An aspartate on an exposed loop marked one edge of the binding site on this target, a DUF2513 domain-containing protein from Chloroflexota. The rest of the site was largely helical, mixing hydrophobic side chains with charged ones, notably arginines. The binder was a 126-residue nanobody. All structures and binding outcomes described here came from computation, with no experimental measurement behind them.

Target sequence: MKRYMALILEILRFTERQCGDEHMIQPPEIDGYTPRQVHYHVGLCGEAGYLHVQASSKRGEFFIQSLTWQGHEELDKHRNGARS

Starting nanobody: QVQLVESGGGLVQPGGSLRLSCAASGSISDLYLMGWYRQAPGKQRELVAHIFINGETNYADSVKGRFTISRDNAKNTVYLQMNSLKPEDTAVYYCNERELGLPRTPGGLPSEYQSWGQGTQVTVSS

Backbone model:
Amino acid sequence: MKRYMALILEILRFTERQCGDEHMIQPPEIDGYTPRQVHYHVGLCGEAGYLHVQASSKRGEFFIQSLTWQGHEELDKHRNGARS
Amino acid sequence: QVQLVESGGGLVQPGGSLRLSCAASGSISDLYLMGWYRQAPGKQRELVAHIFINGETNYADSVKGRFTISRDNAKNTVYLQMNSLKPEDTAVYYCNERELGLPRTPGGLPSEYQSWGQGTQVTVSS
């Protein structure tokens, strides 16, 4: 399954938008990607240290817990790397 | 604050080609995604293609191998090259720019987190 950097950032930014206390966040549906692609990339975010994730009882599916320090830094690269 | 200006639509025969352009003006962060949607009469607006600032692209299955999206980051302009056009490609094509991290909903994406162009008609007919 191909890694899309845009989908990584979609998942990180979605997690950052979540308000309130840490909890079990269901991964979103994102236009242009299948649910299987989204869950695969949530897993990659966990492996990269960008998210705290929890595997669900269903294989290859995850819940999102929180954005890590490294996950914040990855998002900030794209805020501070102003284009043109 | 972002304004999108579309061009390049028109009437073309089956098998023909068109190139759409969308120029974005105003301040845009790297956490925005640009792309093309289309809407045929009586149908829901659907994603055609999108492109991220790093050059990553994604396409609807119905256009893969026929359409190519590209981006000129210096001009903040996105292009859609449409080849091997078919009657089913007939639609109004909209340039879109949206924030990353917005979940898809049954009603579409929230209007406050995206911008749309005015739409350009593409008609494929003999």
């Amino acid at each position: 399954m191909k890694r899309y950097m845009a989908l990584i950032l979609e998942i990180l930014r979605f997690t950052e938008r979540q308000c309130g206390d840490e909890h079990m966040i269901q991964p979103p549906e994102i236009d242009g990607y299948t649910p299987r692609q989204v869950h695969y990339h949530v897993g990659l975010c966990g492996e990269a240290g960008y998210l705290h994730v929890q595997a669900s009882s269903k294989r290859g599916e995850f819940f999102i817990q929180s954005l890590t320090w490294q996950g914040h830094e990855e998002l900030d690269k794209h805020r501070n790397g102003a284009r043109s | 604050q972002v304004q999108l200006v579309e061009s390049g639509g028109g009437l073309v025969q089956p098998g023909g080609s068109l190139r759409l352009s969308c120029a974005a003006s105003g301040s845009i962060s790297d956490l925005y995604l640009m792309g093309w949607y289309r809407q045929a009469p009586g149908k829901q607006r659907e994603l055609v293609a999108h492109i991220f600032i790093n050059g990553e692209t994604n396409y609807a299955d119905s256009v893969k191998g026929r359409f190519t999206i590209s981006r000129d980051n210096a001009k903040n302009t996105v292009y859609l090259q449409m080849n091997s056009l078919k009657p089913e490609d007939t639609a109004v094509y909209y340039c879109n720019e949206r924030e990353l991290g917005l979940p898809r909903t049954p009603g579409g994406l929230p209007s406050e987190y995206q911008s749309w162009g005015q739409g350009t008609q593409v008609t494929v007919s003999s």

Residues are numbered sequentially along each chain, without an antibody numbering scheme, and every substitution was made in the binder.

In the starting model, the loop aspartate, target D31, was held by binder Y37 in the framework and R104 in CDR3. The rest of the CDR3 contacts ran along the target helix bearing L9, E10, F14 and R17. CDR2 covered target Y4, M5, A6, L9, G32 and Y33, while CDR1 lay against target L75, H78, R79 and R83. A script picked the substitutions, applying each set to the current lead.

Round 1 introduced I28L/D30G in CDR1 and I53V in CDR2, and the binder's predicted hold on the target was stronger. Binder I28 and I53 had both packed against target R83, with I28 adding a backbone hydrogen bond, and neither replacement kept a steady contact. G30 only grazed target H78 and R79, where the aspartate had rested on H78. These losses did not explain the gain, but they suggested that the contacts with R83 were dispensable. The variant became the current lead.

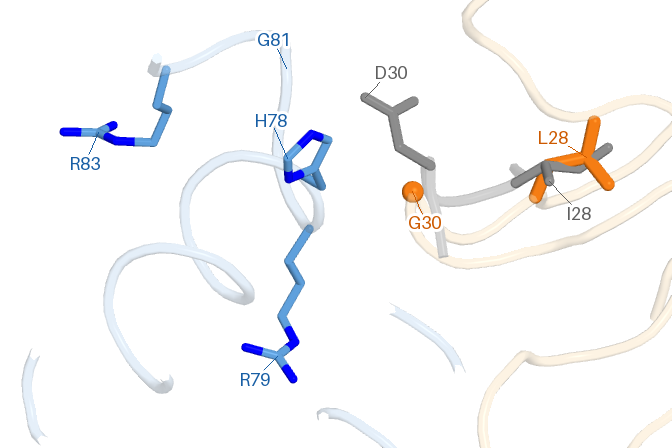
D30G and I28L near target H78, R79 and R83, with old side chains in gray, new ones in orange and target residues in blue. Each close-up shows one of several predicted models, with close polar atoms joined by dashes; only those that persist from model to model count as bonds in the text.

In round 2, as a result of T57S/N58A/L102I, predicted affinity was lost. In CDR2, alanine could not replace the hydrogen bond from binder N58 to the backbone of target G32, while position 57 still brushed target Y4. In CDR3, I102 packed on target R17 as leucine had. However, binder L100 lost its backbone hydrogen bond to R17, and R104 lost its backbone bond to target E29 and its packing on D31. The lead was kept.

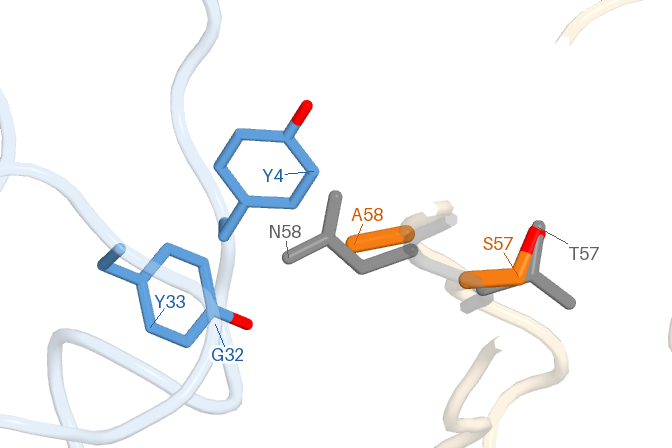
N58A and T57S beside target Y4, G32 and Y33.

Round 3 set E56N/E99G/L100E against the current lead, and its predicted binding was far inferior. No reliable complex emerged. In the lead, binder E56 had hydrogen-bonded to the backbone of target M5 and A6, E99 had formed a salt bridge with R17, and L100 had packed on L9 and E10. A glutamate at 100 would put negative charge beside target E10, a plausible penalty on top of removing the other two carboxylates.

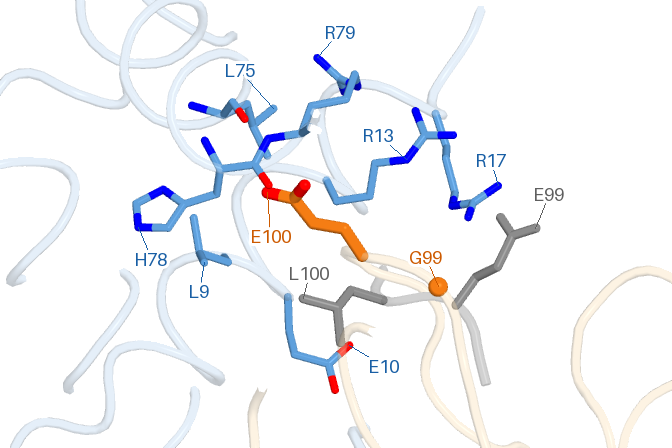
L100E and E99G laid onto the lead's pose, near target L9, E10, R13 and R17.

Under N58A/L109V, in round 4, the modelled interface became weaker. Binder position 109, in CDR3, had no steady target contact with either side chain. A58 again gave up the hydrogen bond to target G32 and only skimmed G32 and Y33. With N58A shared by rounds 2 and 4, that bond appeared useful in this lead, which stayed in place.

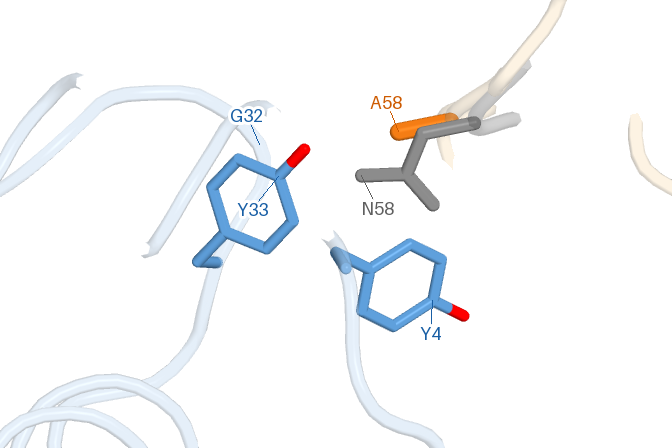
N58A next to target Y4, G32 and Y33.

Round 5's G30D/L33I/T57S/L102A was predicted to be an affinity-neutral change. Binder positions 30, 33 and 57 touched the target only lightly before and after. The short A102 gave up its packing on target R17, and nearby CDR3 contacts with target L9 and F14 went too, as did L100's backbone bond to R17. The contacts did not show why this cost so little. Nothing was carried forward.

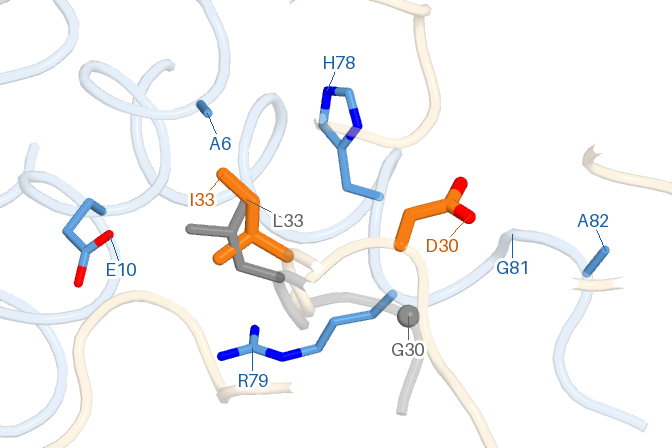
G30D and L33I with target A6, E10, H78, R79 and A82.

Round 6 tried G30W/G101Y, a variant to drop, as it was predicted to bind far worse. It could not be placed on the target with confidence. Binder G101 had hydrogen-bonded through its backbone to target E10, and G30 had sat lightly against H78 and R79. Glycine allows close approach and unusual backbone angles, and an aromatic ring at either position may have prevented that fit.

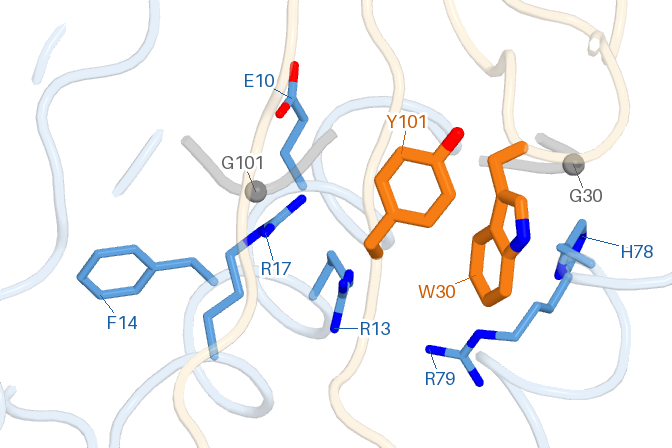
G101Y and G30W overlaid on the lead's pose, among target E10, R13, F14, R17, H78 and R79.

With L102I/L109V in round 7, the binder's computed grip on the target was stronger. I102 still packed on target R17 and V109 stayed out of contact, but CDR3 shifted its contacts around them. Binder R98 gained a hydrogen bond to the backbone of target D31, P103 packed on P28, and Y113 bonded to R17, while E99 and L100 lost their polar links to R17. Both substitutions had earlier appeared in weaker variants containing N58A, so their company evidently mattered. This became the current lead.

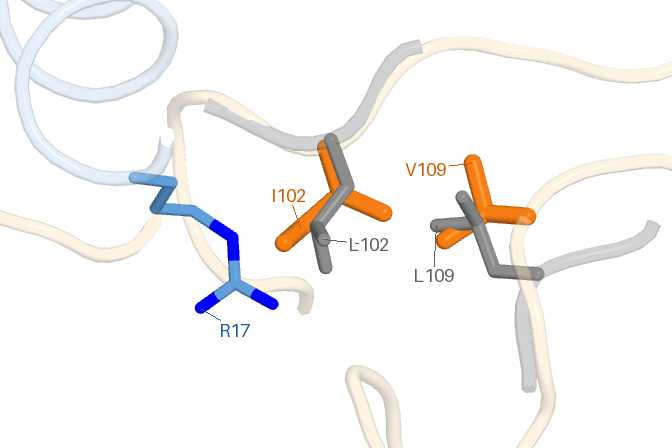
L102I and L109V, shown with target R17.

In round 8, L31Y/H50R/T57W/I102R brought a large loss of predicted affinity. The modelling found no dependable pose. Binder L31 had packed on target H78 and R79, H50 had stacked against and hydrogen-bonded to Y33, and I102 had packed on R17. Arginine at 102 would face a like charge, and the larger residues at 31, 50 and 57 may have crowded the interface.

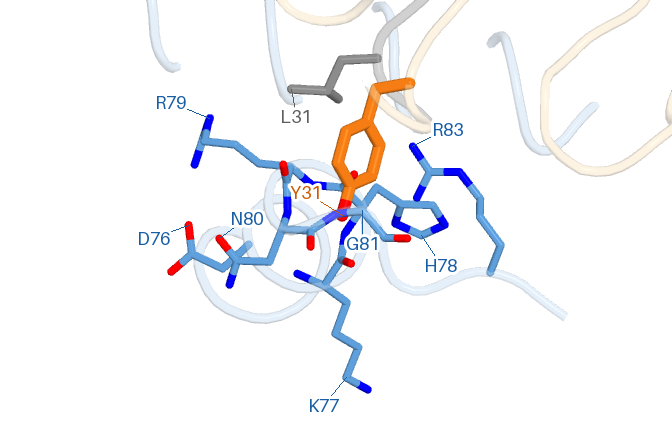
L31Y superimposed on the lead's pose, near target H78, R79 and R83.

Round 9 compared L31N/E56D/N58G with the current lead and found its computed binding far inferior. The pose shifted. Binder N31 made new hydrogen bonds to target L75, H78 and R79, but the shorter D56 no longer contacted Y4, M5 or A6, and G58 lost the bond to G32. Binder Y37 and H50 also let go of target D31 and Y33. New polar contacts on one side apparently could not make up for releasing the other.

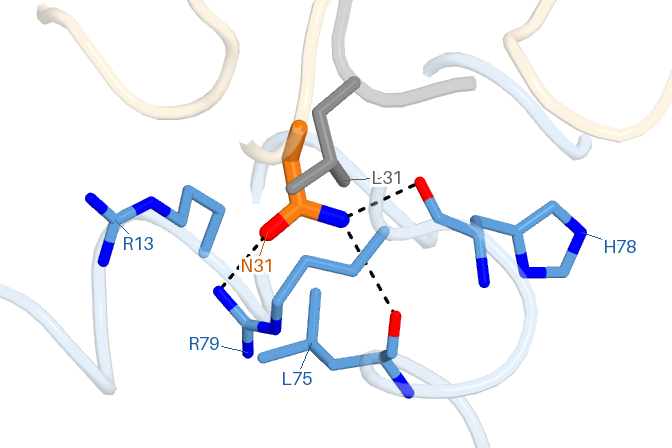
L31N among target R13, L75, H78 and R79.

Under round 10's V53P/E56L/G101N/R104N, the predicted interface became much weaker. No convincing complex formed. A leucine at binder position 56 could not accept hydrogen bonds from the backbone of target M5 and A6, and N101 added bulk where glycine had approached E10. Binder R104 had lain along target E29 and D31, an acidic stretch likely to suit arginine better than asparagine. V53 had made no steady contact, though proline could have distorted CDR2.

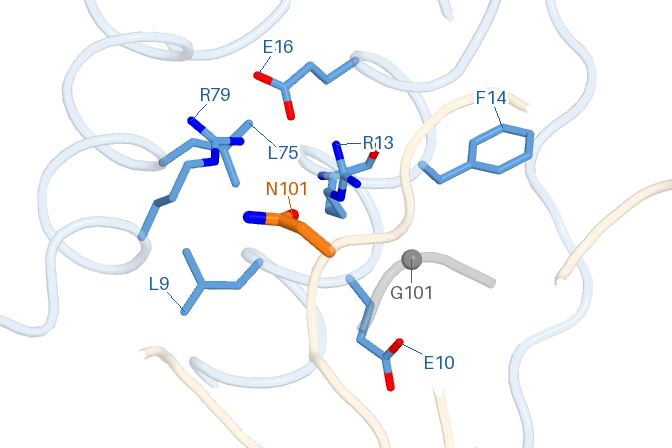
G101N placed on the lead's pose, with target L9, E10, R13 and F14.

In round 11, S29Y/G30Q/L100S was computed to be a strongly affinity-reducing change. In CDR1, Y29 only grazed target N80, while Q30 bonded to it backbone to backbone. Binder S100 lay against target R13, leaving the L9 and E10 surface that leucine had covered. Hydrogen bonds from binder N58, R98 and Y113 also disappeared. Serine was probably too small and polar for that patch, although the CDR1 substitutions may have contributed.

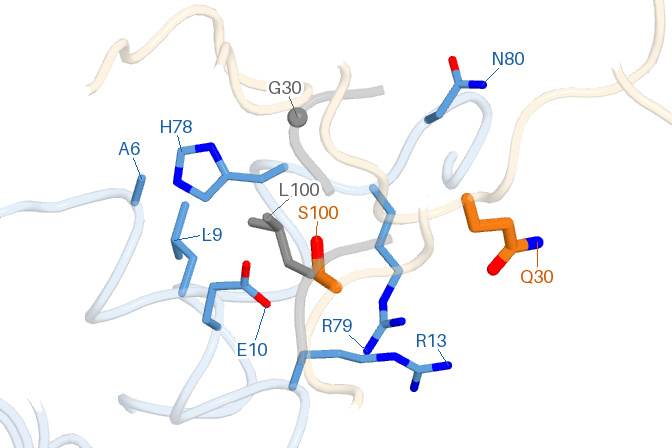
L100S and G30Q near target L9, E10, R13 and N80.

Round 12 tested L33I/N58A/T105S/Q114G, a keeper predicted to bind the target better. I33 lost its faint contact with the target, and CDR3 positions 105 and 114 had no steady contact before or after. This time A58 packed on target G32, framework L47 settled against D31, and E99 formed salt bridges with R13 and R17. Binder R98 lost its bond to D31, and Y113 left R17. Close packing on the loop may have compensated for the asparagine's hydrogen bond in this background, but no substitution could be credited alone. All four entered the current lead.

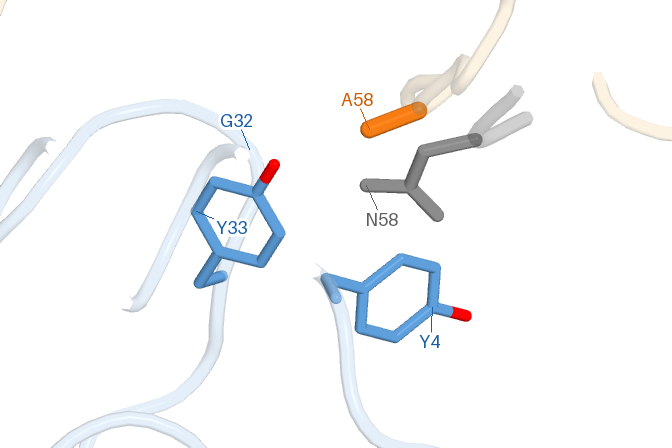
N58A alongside target Y4, G32 and Y33.

In round 13's L31Y/F52L/N54S/Y113I variant, the binder's expected hold on the target was far weaker. The pose moved. Binder Y31 packed broadly and hydrogen-bonded to target D76, but L52 kept only L9 of the A6 and L9 patch that phenylalanine had covered. I113 lost the tyrosine's hydrogen bond to target D31, and position 54 remained marginal. Binder L47 left D31, and E56 lost contacts with Y4 and M5. As in round 9, extra contacts at position 31 came with losses across the site.

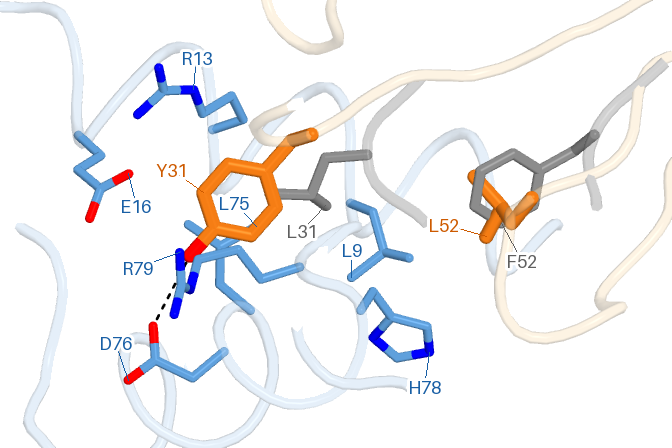
L31Y and F52L with target L9, R13, L75, D76, H78 and R79.

As a result of T57S/S111D in round 14, predicted affinity was neither gained nor lost. S57 brushed target Y4 as threonine had, and CDR3 position 111 stayed clear of the target. Binder R104 lost its salt bridge to target E29 at no evident net cost. The lead was unchanged.

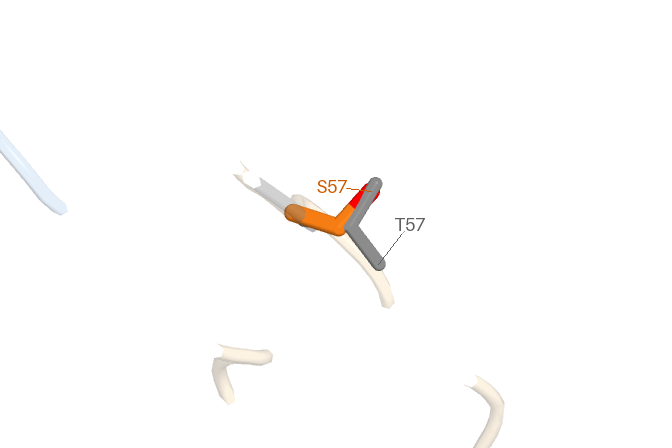
T57S, with no target residue near enough to be drawn.

Round 15 weighed L31E/T57I/G101A against the current lead, and its modelled binding was much poorer. No trustworthy pose resulted. Glutamate replaced a binder leucine that had packed on target L75 and R79, so the nearby arginines did not guarantee a benefit from negative charge. Even alanine may have been too large at 101, where the backbone had bonded to target E10. The role of I57, near target Y4, could not be separated.

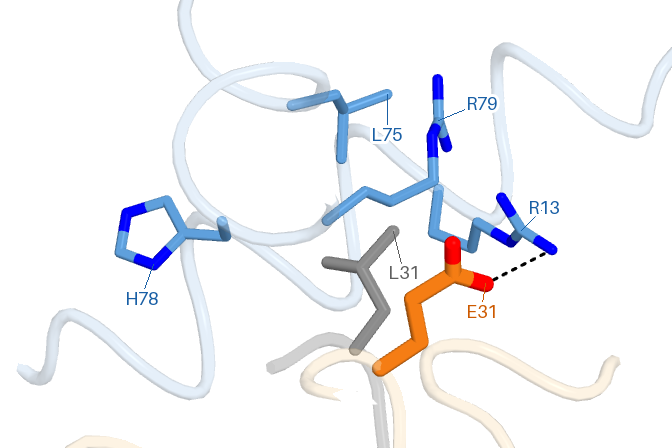
L31E beside target R13, L75, H78 and R79.

Under S29Y/I102Y, in round 16, the computed interface became far weaker. The binder's position on the target was uncertain. S29 had only skimmed target R83, and I102 had packed on R17. Tyrosine can pack well against arginine, but there may have been no room for a ring at one or both positions. S29Y had also featured in the poor round 11 variant.

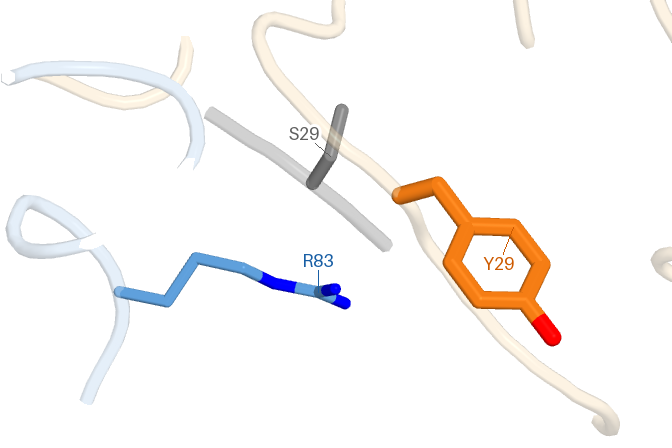
S29Y mapped onto the lead's pose, near target R83.

Round 17's L28I/L100P/I102A was predicted to reduce affinity sharply. It gave no credible pose. Isoleucine at binder position 28, near target R83, had been present at the start, and alanine at 102, facing R17, had been tolerated in round 5. That made L100P the likeliest cause, since proline would restrict the CDR3 backbone and lack leucine's reach toward target L9 and E10.

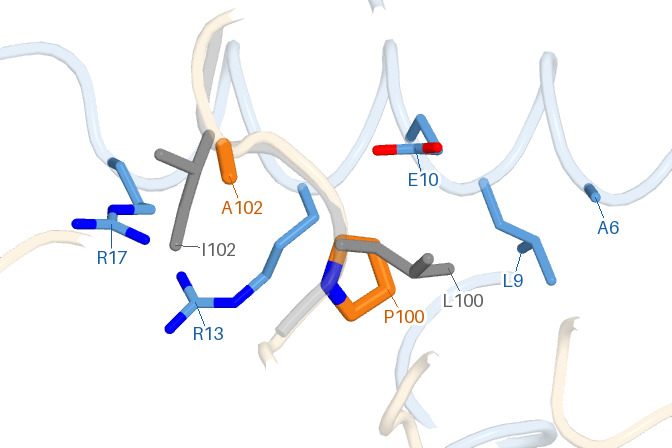
L100P and I102A with target L9, E10, R13 and R17.

Round 18 tried H50N/N54M/T57I, another to drop, with far worse predicted binding. Binder N50 merely grazed target D31, having lost the histidine's packing and hydrogen bond with Y33. M54 and I57 made no steady contact, and A58 came away from target G32. New packing by binder Y37, V53 and E56 did not compensate. Losing the histidine ring was the most direct explanation, though it was not tested alone.

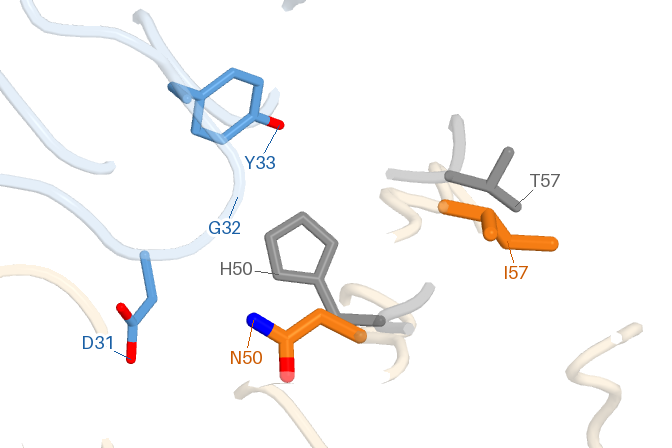
H50N and T57I near target D31, G32 and Y33.

The best design was therefore the round 12 variant, which carried I28L/D30G/L33I/I53V/N58A/L102I/T105S/L109V/Q114G. It had a confidently modelled interface and was predicted to bind far better than the starting nanobody.

Final nanobody: QVQLVESGGGLVQPGGSLRLSCAASGSLSGLYIMGWYRQAPGKQRELVAHIFVNGETAYADSVKGRFTISRDNAKNTVYLQMNSLKPEDTAVYYCNERELGIPRSPGGVPSEYGSWGQGTQVTVSS

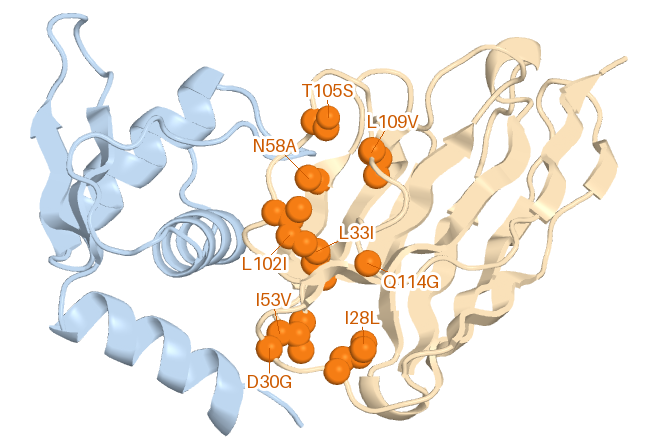
The final complex, with the target in pale blue, the binder in pale orange and side chains that differ from the start as orange spheres.

The predictions favored a binder that held the target's helices and its D31 loop together. On the helices, that meant leucines at binder positions 31 and 100 for target L75/R79 and L9/E10, an aromatic F52 over A6 and L9, and an aliphatic residue at 102 against R17. It also meant a full-length glutamate at 56 to reach the backbone of M5 and A6, and glycine at 101 beside E10. Charges were complementary, with binder R98 facing E10 and E99 facing R13 and R17.

On the loop, the favored design surrounded target D31 with hydrogen bond donors at binder Y37 and Y113, packing from L47 and positive charge from R104, and kept H50 against target Y33. Position 58 could meet G32 with asparagine or, in the right background, alanine.

The predictions disfavored sets that replaced L31, H50, E56, L100 or G101, put bulky residues at 29, 30, 57 or 102, or placed like charges near target E10 or R17. Because substitutions always came in groups, these preferences were inferences. The predicted gains came from modest changes, mostly at the rim or outside the interface, that left the core side chains in place.